Designing a minibinder against an AA1-like domain-containing protein

The target is an AA1-like domain-containing protein from Nectriaceae.

Target sequence: MQMQSLLTTLLLATSAIAAPTFSIVSRAGSESCMAKGSKVNSWTVDDFTFEASHTFTSPDKSVYSATASFELENKALAYKAKCSARSQSKDFFTGGVTYDCKGSAEGDSASFRFDHKTGVLAIEQSWSCAKEGGRYEAKGNTTLHLTCKDSTYKNPNYKAGKSGLYSHHLISCEPVTVKAPVTEMSAVL

Starting binder: EIRFRLIENGNKLIIIIIPSRRPRDSREREERIKRAIKILEELIKERGKDPAEIEIIFEIDST

Folding the sequences together gives this model.
Amino acid sequence: MQMQSLLTTLLLATSAIAAPTFSIVSRAGSESCMAKGSKVNSWTVDDFTFEASHTFTSPDKSVYSATASFELENKALAYKAKCSARSQSKDFFTGGVTYDCKGSAEGDSASFRFDHKTGVLAIEQSWSCAKEGGRYEAKGNTTLHLTCKDSTYKNPNYKAGKSGLYSHHLISCEPVTVKAPVTEMSAVL
Amino acid sequence: EIRFRLIENGNKLIIIIIPSRRPRDSREREERIKRAIKILEELIKERGKDPAEIEIIFEIDST
């Protein structure tokens, strides 16, 4: 295969690279952090759950609430990032707001954007291989196909000034687990 | 250190290579290139691309 020769020629032509000492030997039974990251081409989006509600406390007073959550699995990492967001906006999850995930190792990060109308979930993740002096950044997205139920409760015994609930409209979607492709990857070696 | 960016677009893989620092000597340069080649080869293999599906771009690092 000419790939190694092509890469060797092009990298030598840059000649601007200062090299730290690094062994090219992989040990049996253990893969280095940089080697694990080089094999990442997708995430697993575990149990993506979406719920939205519009609650009237009286006929003319209401609140919105929407929640999206999932766990983000990257096979190069020993942890899963916990990704969740809540919006109280009428225009929830339009894809313009980036939400940070939690549970990443120190120095790592993960974030997402979700557009509930199109189903597009966009993911970014950054992780460090500190012992090797390298790091990765990955970006990608997937389109989710959610199956949702739409229900409304109306309080038949509502009395103005006495009752705290007039109606509750709920959209609740079944959890999905999907692969999201990594379409861009950057690394510092 | 070497920085690179891979962008997968359809059946093509675009690899942008960004050298970041001048080498102090040729031995260090060669060792970093060997490391970079190994990592890049693995990334390419995981995406299942043939050499004809790969476009390589050098970008001048201004940092």
């Amino acid at each position: 295969m000419q790939m190694q020769s092509l890469l060797t020629t092009l990298l030598l032509a840059t000649s601007a690279i200062a090299a730290p000492t690094f062994s090219i030997v992989s040990r049996a039974g253990s893969e280095s952090c940089m080697a694990k990251g080089s094999k990442v081409n997708s995430w697993t989006v575990d149990d993506f759950t979406f719920e939205a509600s519009h609650t009237f406390t009286s006929p003319d007073k209401s609140v919105y609430s929407a929640t999206a959550s999932f766990e983000l699995e990257n096979k190069a990492l020993a942890y899963k990032a916990k990704c969740s967001a809540r919006s109280q906006s009428k225009d929830f999850f339009t894809g313009g707001v980036t939400y940070d995930c939690k549970g990443s190792a120190e120095g790592d990060s993960a974030s997402f954007r979700f557009d509930h109308k199109t189903g597009v979930l966009a993911i970014e993740q950054s992780w460090s291989c500190a012992k090797e002096g390298g790091r990765y950044e990955a970006k990608g997205n997937t389109t989710l196909h959610l199956t949702c139920k739409d229900s409304t409760y109306k309080n038949p015994n509502y009395k103005a000034g006495k009752s705290g609930l007039y109606s509750h409209h709920l959209i609740s979607c079944e959890p999905v687990t999907v692969k999201a492709p990594v379409t861009e990857m950057s690394a510092v070696l | 250190e070497i920085r690179f960016r891979l962008i997968e677009n359809g059946n093509k893989l675009i690899i942008i290579i960004i050298p970041s620092r001048r080498p102090r000597d040729s031995r260090e340069r060669e060792e970093r290139i060997k490391r970079a080649i190994k990592i890049l080869e693995e990334l390419i293999k995981e995406r299942g691309k043939d050499p004809a599906e790969i476009e390589i771009i050098f970008e001048i690092d201004s940092t």

All structures and outcomes here are computed predictions, with no binding experiments behind them.

Problem: The starting binder is the first reference. What does E1M+I7V, at its N-terminus and in its first strand, do?

Solution: The mutant outperforms the start in silico and becomes the reference. The starting binder has no reliable placement, whereas now M1 rests against target V188 and V7 against target E184. Methionine plausibly suits a valine neighbour better than glutamate does, but either substitution could be responsible.

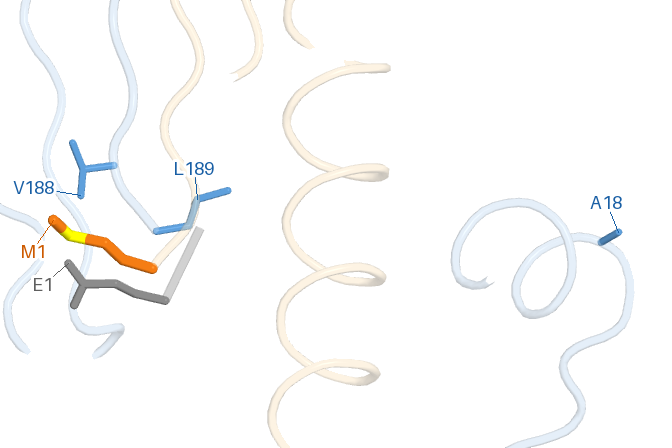
E1M with target A18, V188 and L189, showing the old side chain in gray, the new one in orange and target residues in blue. Throughout, dashed lines are the polar contacts of just the one model drawn; the description keeps to bonds found in a majority of the models.

Problem: How does L43F, in the binder's helix, compare with the reference?

Solution: It is a poorer predicted binder. L43 sits against target S38 and M185, and with phenylalanine the binder's position becomes uncertain. A rigid aromatic ring may fit this space badly.

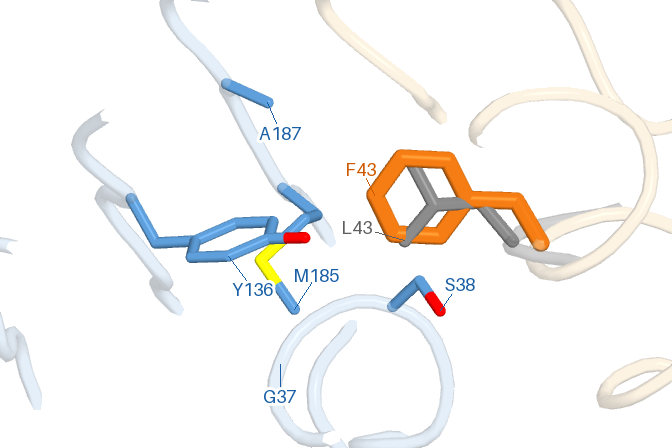
L43F with target S38, Y136, M185 and A187.

Problem: What follows from R5H+E42S+L43Y, spanning the first strand and the helix?

Solution: The combination is expected to hurt greatly. In the reference, R5 forms a salt bridge with target E184, E42 touches target S38, and L43 meets target S38 and M185. The mutant has no dependable docking. A weakened charge pair and another ring at 43 are both plausible causes.

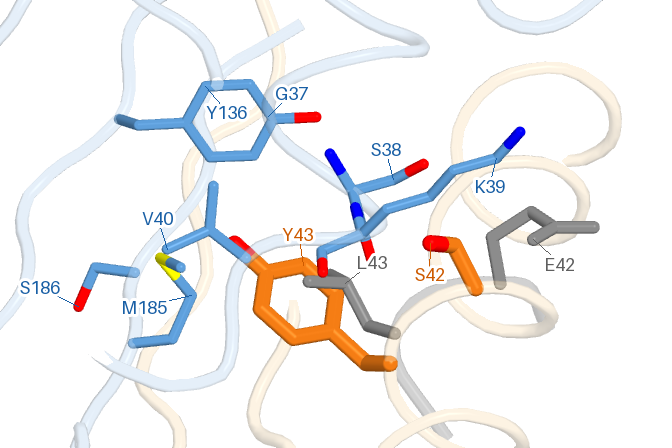
E42S+L43Y laid onto the reference pose, near target S38, K39 and M185.

Problem: L43A+E46G shortens two helix residues. How does it fare?

Solution: It underperforms in silico. A43 keeps target S38 but no longer reaches M185. Binder E46 lies against target K39 and makes a backbone hydrogen bond to N41, whereas G46 only grazes N41. Binder I39 also loses target S38. New contacts from binder F4, R32 and R47 to target A187, L189 and S38, respectively, do not compensate. Lost packing or glycine's tendency to loosen helices could explain this.

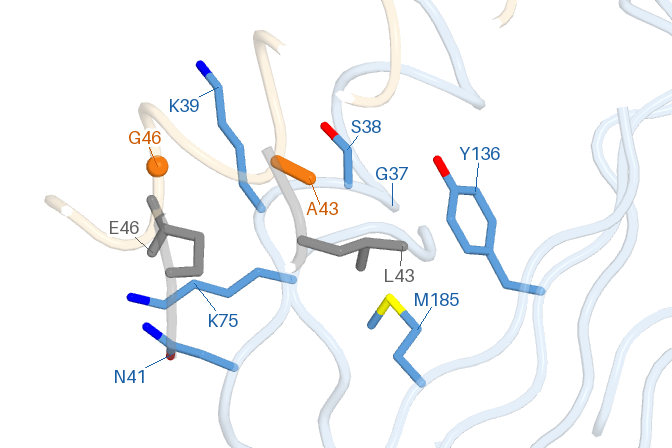
L43A+E46G with target S38, K39, N41 and M185.

Problem: What is the effect of E8L+R29K+I60Q, in the first strand, the helix and a loop?

Solution: Predicted affinity falls sharply, and no clear binding mode emerges. Binder R29 and I60 have no consistent target partner in the reference, while E8 pairs its backbone with target T183. Leucine could in principle make that bond too, so the contacts do not identify the cause.

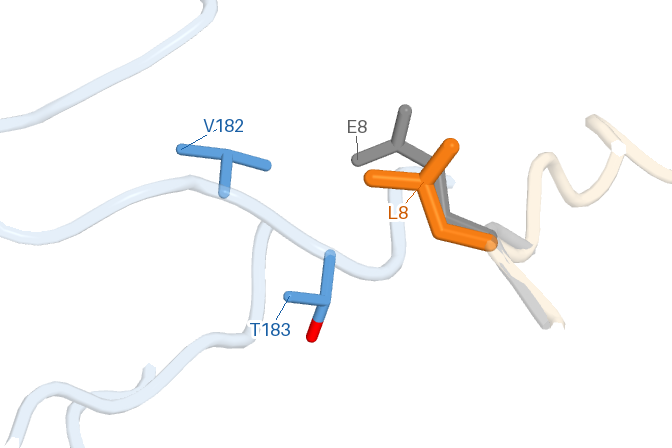
E8L beside target V182 and T183.

Problem: E46Q replaces an acid in the helix with its amide. What happens?

Solution: This mutant is a far better predicted binder and becomes the reference. Q46 retains the packing with target K39 and the backbone hydrogen bond to N41. Elsewhere, binder E30 gains target A19 and binder E42 gains target K39. The unchanged contacts at 46 do not explain so large a gain, but a negative charge there appears unnecessary, even beside a lysine.

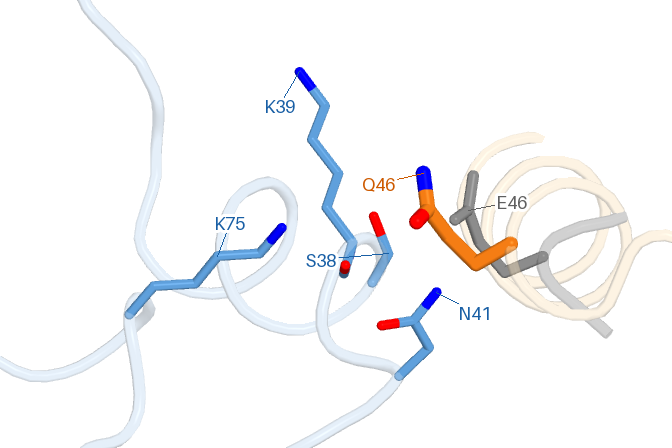
E46Q with target S38, K39, N41 and K75.

Problem: How does L6M+E42L, in the first strand and the helix, perform?

Solution: It underperforms badly in silico and cannot be placed reliably. Binder L6 pairs its backbone with target M185, and E42 lies against target S38 and K39. Leucine at 42 may suit these polar neighbours poorly, although its effect cannot be separated from that of L6M.

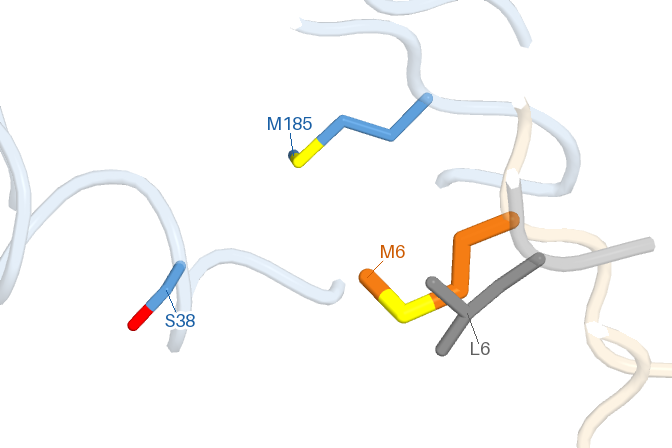
L6M near target S38 and M185.

Problem: What about R3Y+R32N+I44Q, with one strand and two helix substitutions?

Solution: A large loss of affinity is expected. In the reference, R3 leans on target V188, R32 brushes target L189, and I44 meets target M3. The mutant's docking is uncertain. Polar glutamine may be a poor partner for methionine, but any of the substitutions could contribute.

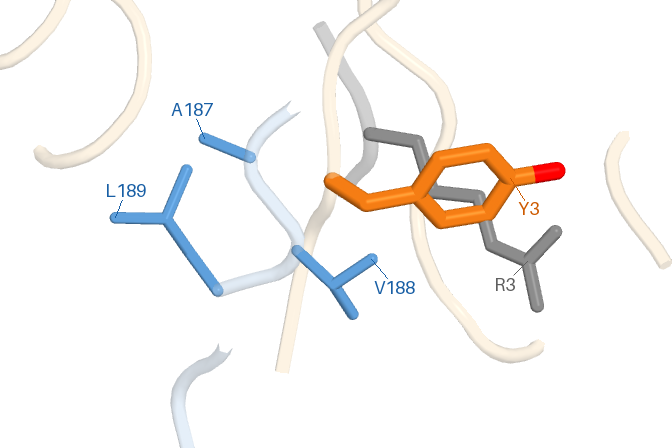
R3Y laid onto the reference pose, beside target A187, V188 and L189.

Problem: F4V+L6M+K34R alters the first strand and the helix while keeping each residue's chemical class. What results?

Solution: The mutant is a much poorer predicted binder. V4 and M6 keep their backbone bonds to target A187 and M185, but valine loses F4's contact with target L189. Binder K34 touches target F22 and bonds to its backbone, while R34 finds no lasting partner. Binder E30 and L40 also lose target A19 and L7, though binder R47 gains a bond to the backbone of target V182. Strand pairing alone seems insufficient without the surrounding packing.

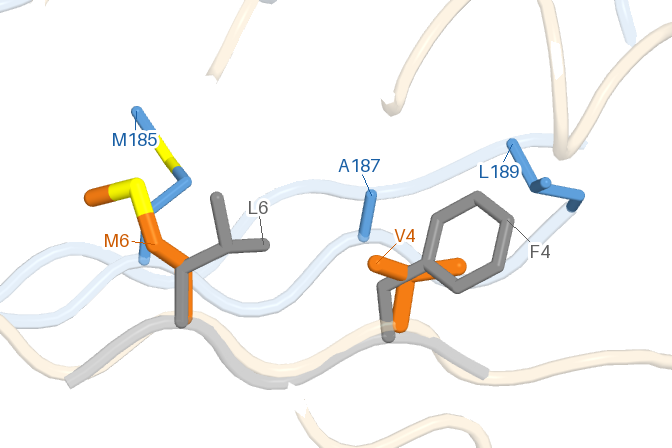
F4V+L6M with target M185, A187 and L189.

Problem: How does the helix respond to L40R+E42D?

Solution: These substitutions are expected to hurt severely, leaving no trustworthy pose. Binder L40 contacts target L7, so arginine would put a charge against a hydrophobic side chain. Aspartate keeps the charge of E42 but may be too short to reach target S38 and K39. Neither is tested alone.

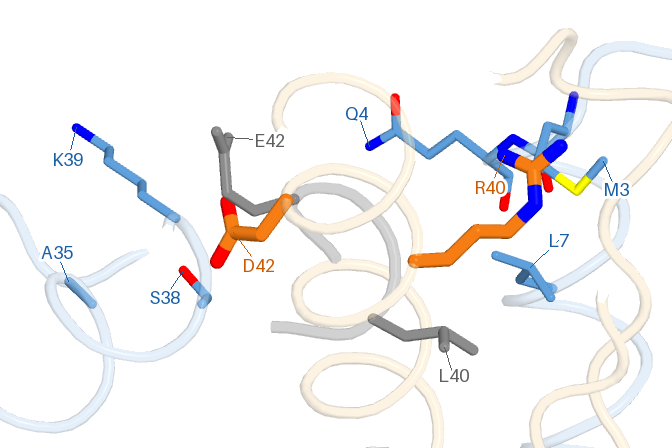
L40R+E42D laid onto the reference pose, with target M3, L7, S38 and K39.

Problem: What does R3I do on its own in the first strand?

Solution: It is expected to reduce affinity greatly. R3 rests against target V188, whereas I3 only skims A187 and V188, and binder E30 loses target A19. Reach and flexibility may matter more here than hydrophobicity.

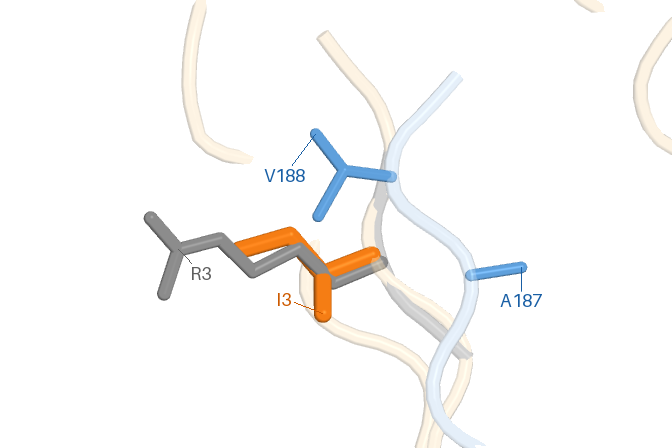
R3I beside target A187 and V188.

Problem: How does E30A+F58D, in the helix and the third strand, compare?

Solution: In silico, it underperforms by a wide margin. Binder E30 touches target A19 and bonds to the backbone of T21, while binder F58 lies against target L10 and T14. Neither replacement holds a steady contact, and binder K34 loses its packing with target F22. Aspartate probably makes a poor cover for a leucine-bearing surface, though the losses at 30 may also count.

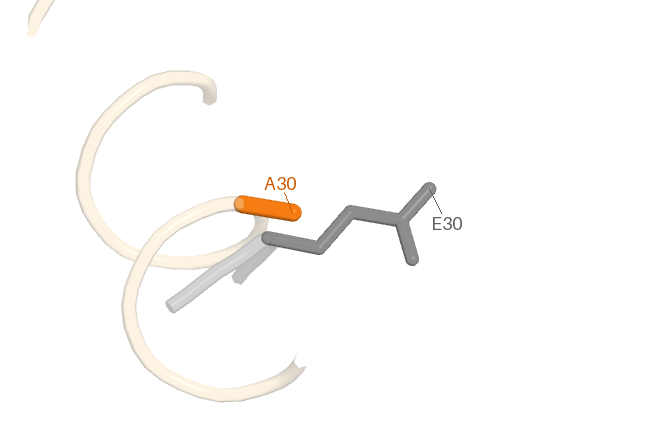
E30A with the old binder laid onto the new pose and no target residue close enough to draw.

Problem: What comes of F4L+I33S+L43M, in the first strand and the helix?

Solution: The mutant is expected to enhance affinity and becomes the reference. L4 preserves the backbone bond to target A187 and the contact with L189. Binder I33 only grazes target L11, L12 and S15, and S33 grazes just L11. In the outgoing reference L43 touches only target S38, whereas M43 also reaches M185 and A187, suggesting that a long, flexible chain fits well.

Elsewhere, binder R3 gains a salt bridge with target E137 while approaching the like-charged target R135, and binder I56 meets target L7. Binder K34 and I39 lose their packing with target F22 and L189. No single substitution can take the credit.

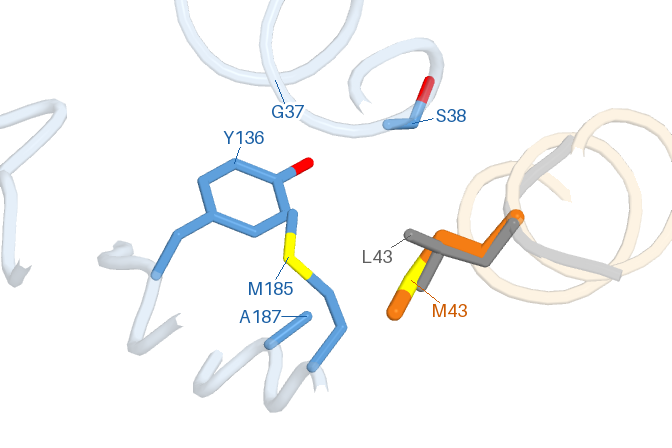
L43M with target S38, Y136, M185 and A187.

Problem: S33E adds a charge to the helix. What is its effect?

Solution: Predicted binding is essentially unchanged, so the reference keeps S33. The faint contact with target L11 disappears and the pose shifts, separating binder I37 from target T8 and L11, and binder E41 from target Q4. The contacts do not explain why these losses cost so little.

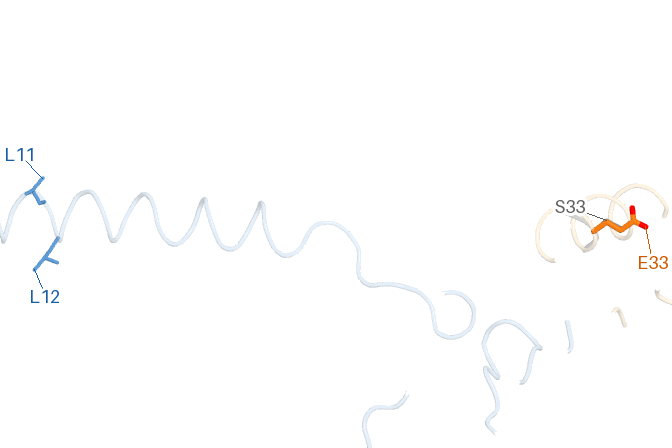
S33E near target L11 and L12.

Problem: How does L6M+M43F+R47F, in the first strand and the helix, fare?

Solution: It is a far poorer predicted binder, with no well-defined placement. In the reference, L6 pairs with the backbone of target M185, M43 fits against target S38, M185 and A187, and R47 bonds to the backbone of target V40 while touching N41. A phenylalanine side chain cannot donate that hydrogen bond, and a ring at 43 is already unfavorable on its own, so both may contribute.

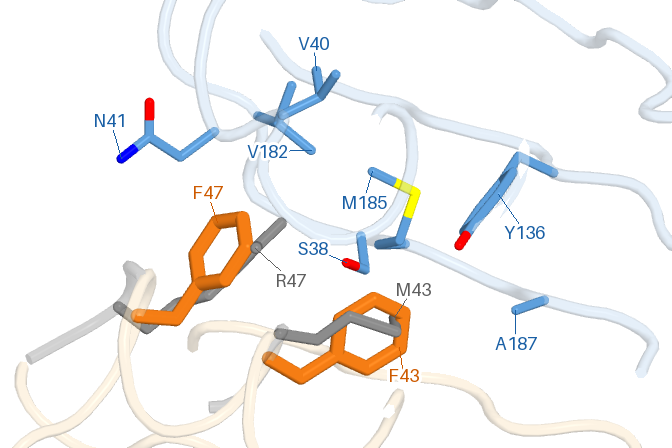
M43F+R47F with target S38, V40, N41, M185 and A187.

Problem: What does I44R, in the helix, do?

Solution: It is expected to hurt greatly. I44 sits against target M3, and with arginine the binder no longer docks convincingly. Together with the mutant containing I44Q, this suggests that the position needs a nonpolar side chain.

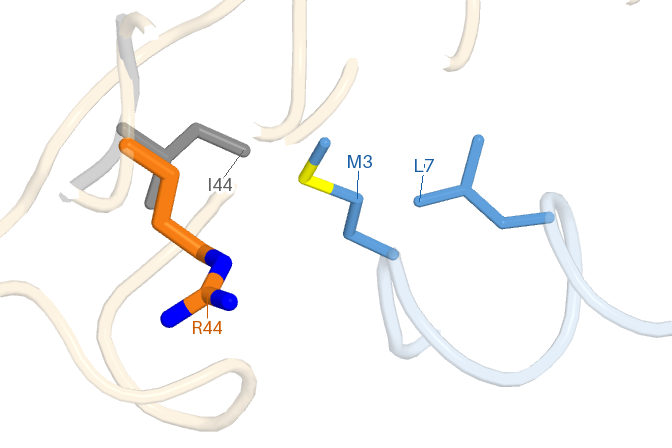
I44R near target M3 and L7.

The best design overall carries E1M+F4L+I7V+I33S+L43M+E46Q. It far outperforms the start in silico and has a confidently predicted interface.

Final binder: MIRLRLVENGNKLIIIIIPSRRPRDSREREERSKRAIKILEEMIKQRGKDPAEIEIIFEIDST

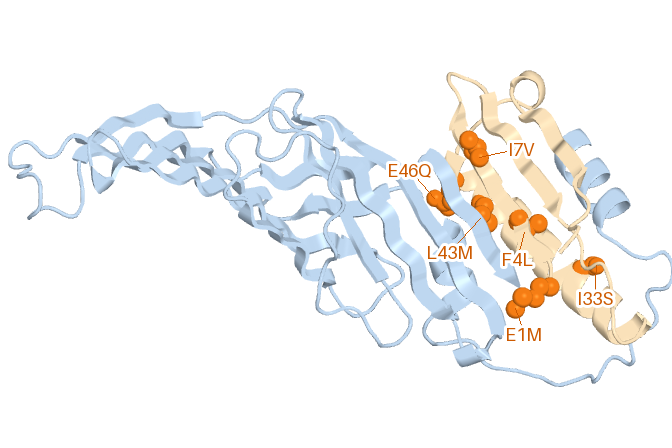
The final complex, with the target in pale blue, the binder in pale orange and side chains that differ from the start as orange spheres.

The predictions favor a binder whose first strand pairs with the target's C-terminal strand, with the backbones of binder positions 2, 4, 6 and 8 bonded to target L189, A187, M185 and T183. Side chains support this pairing: methionine at 1 and leucine or phenylalanine at 4 cover the target's hydrophobic end, while arginines at 3 and 5 reach target E137 and E184.

Along the binder's helix, they favor a flexible aliphatic residue at 43 against target S38, M185 and A187, glutamate at 42 near target K39, and arginine at 47 for the backbone of target V40. Neutral glutamine at 46 is the one gain traced to a single substitution. Hydrophobic binder residues I37, L40, I44, I54, I56 and F58 cover the target helix bearing M3, L7, L10 and L11, while binder position 33 appears tolerant.

The predictions argue most directly against an aromatic ring at binder position 43, arginine at 44 and isoleucine at 3. With less certainty, because they are seen only in combinations, they also disfavor charges at 40 or 58, methionine at 6, replacing E42, and shrinking positions 4, 43 or 46 until they no longer reach their partners.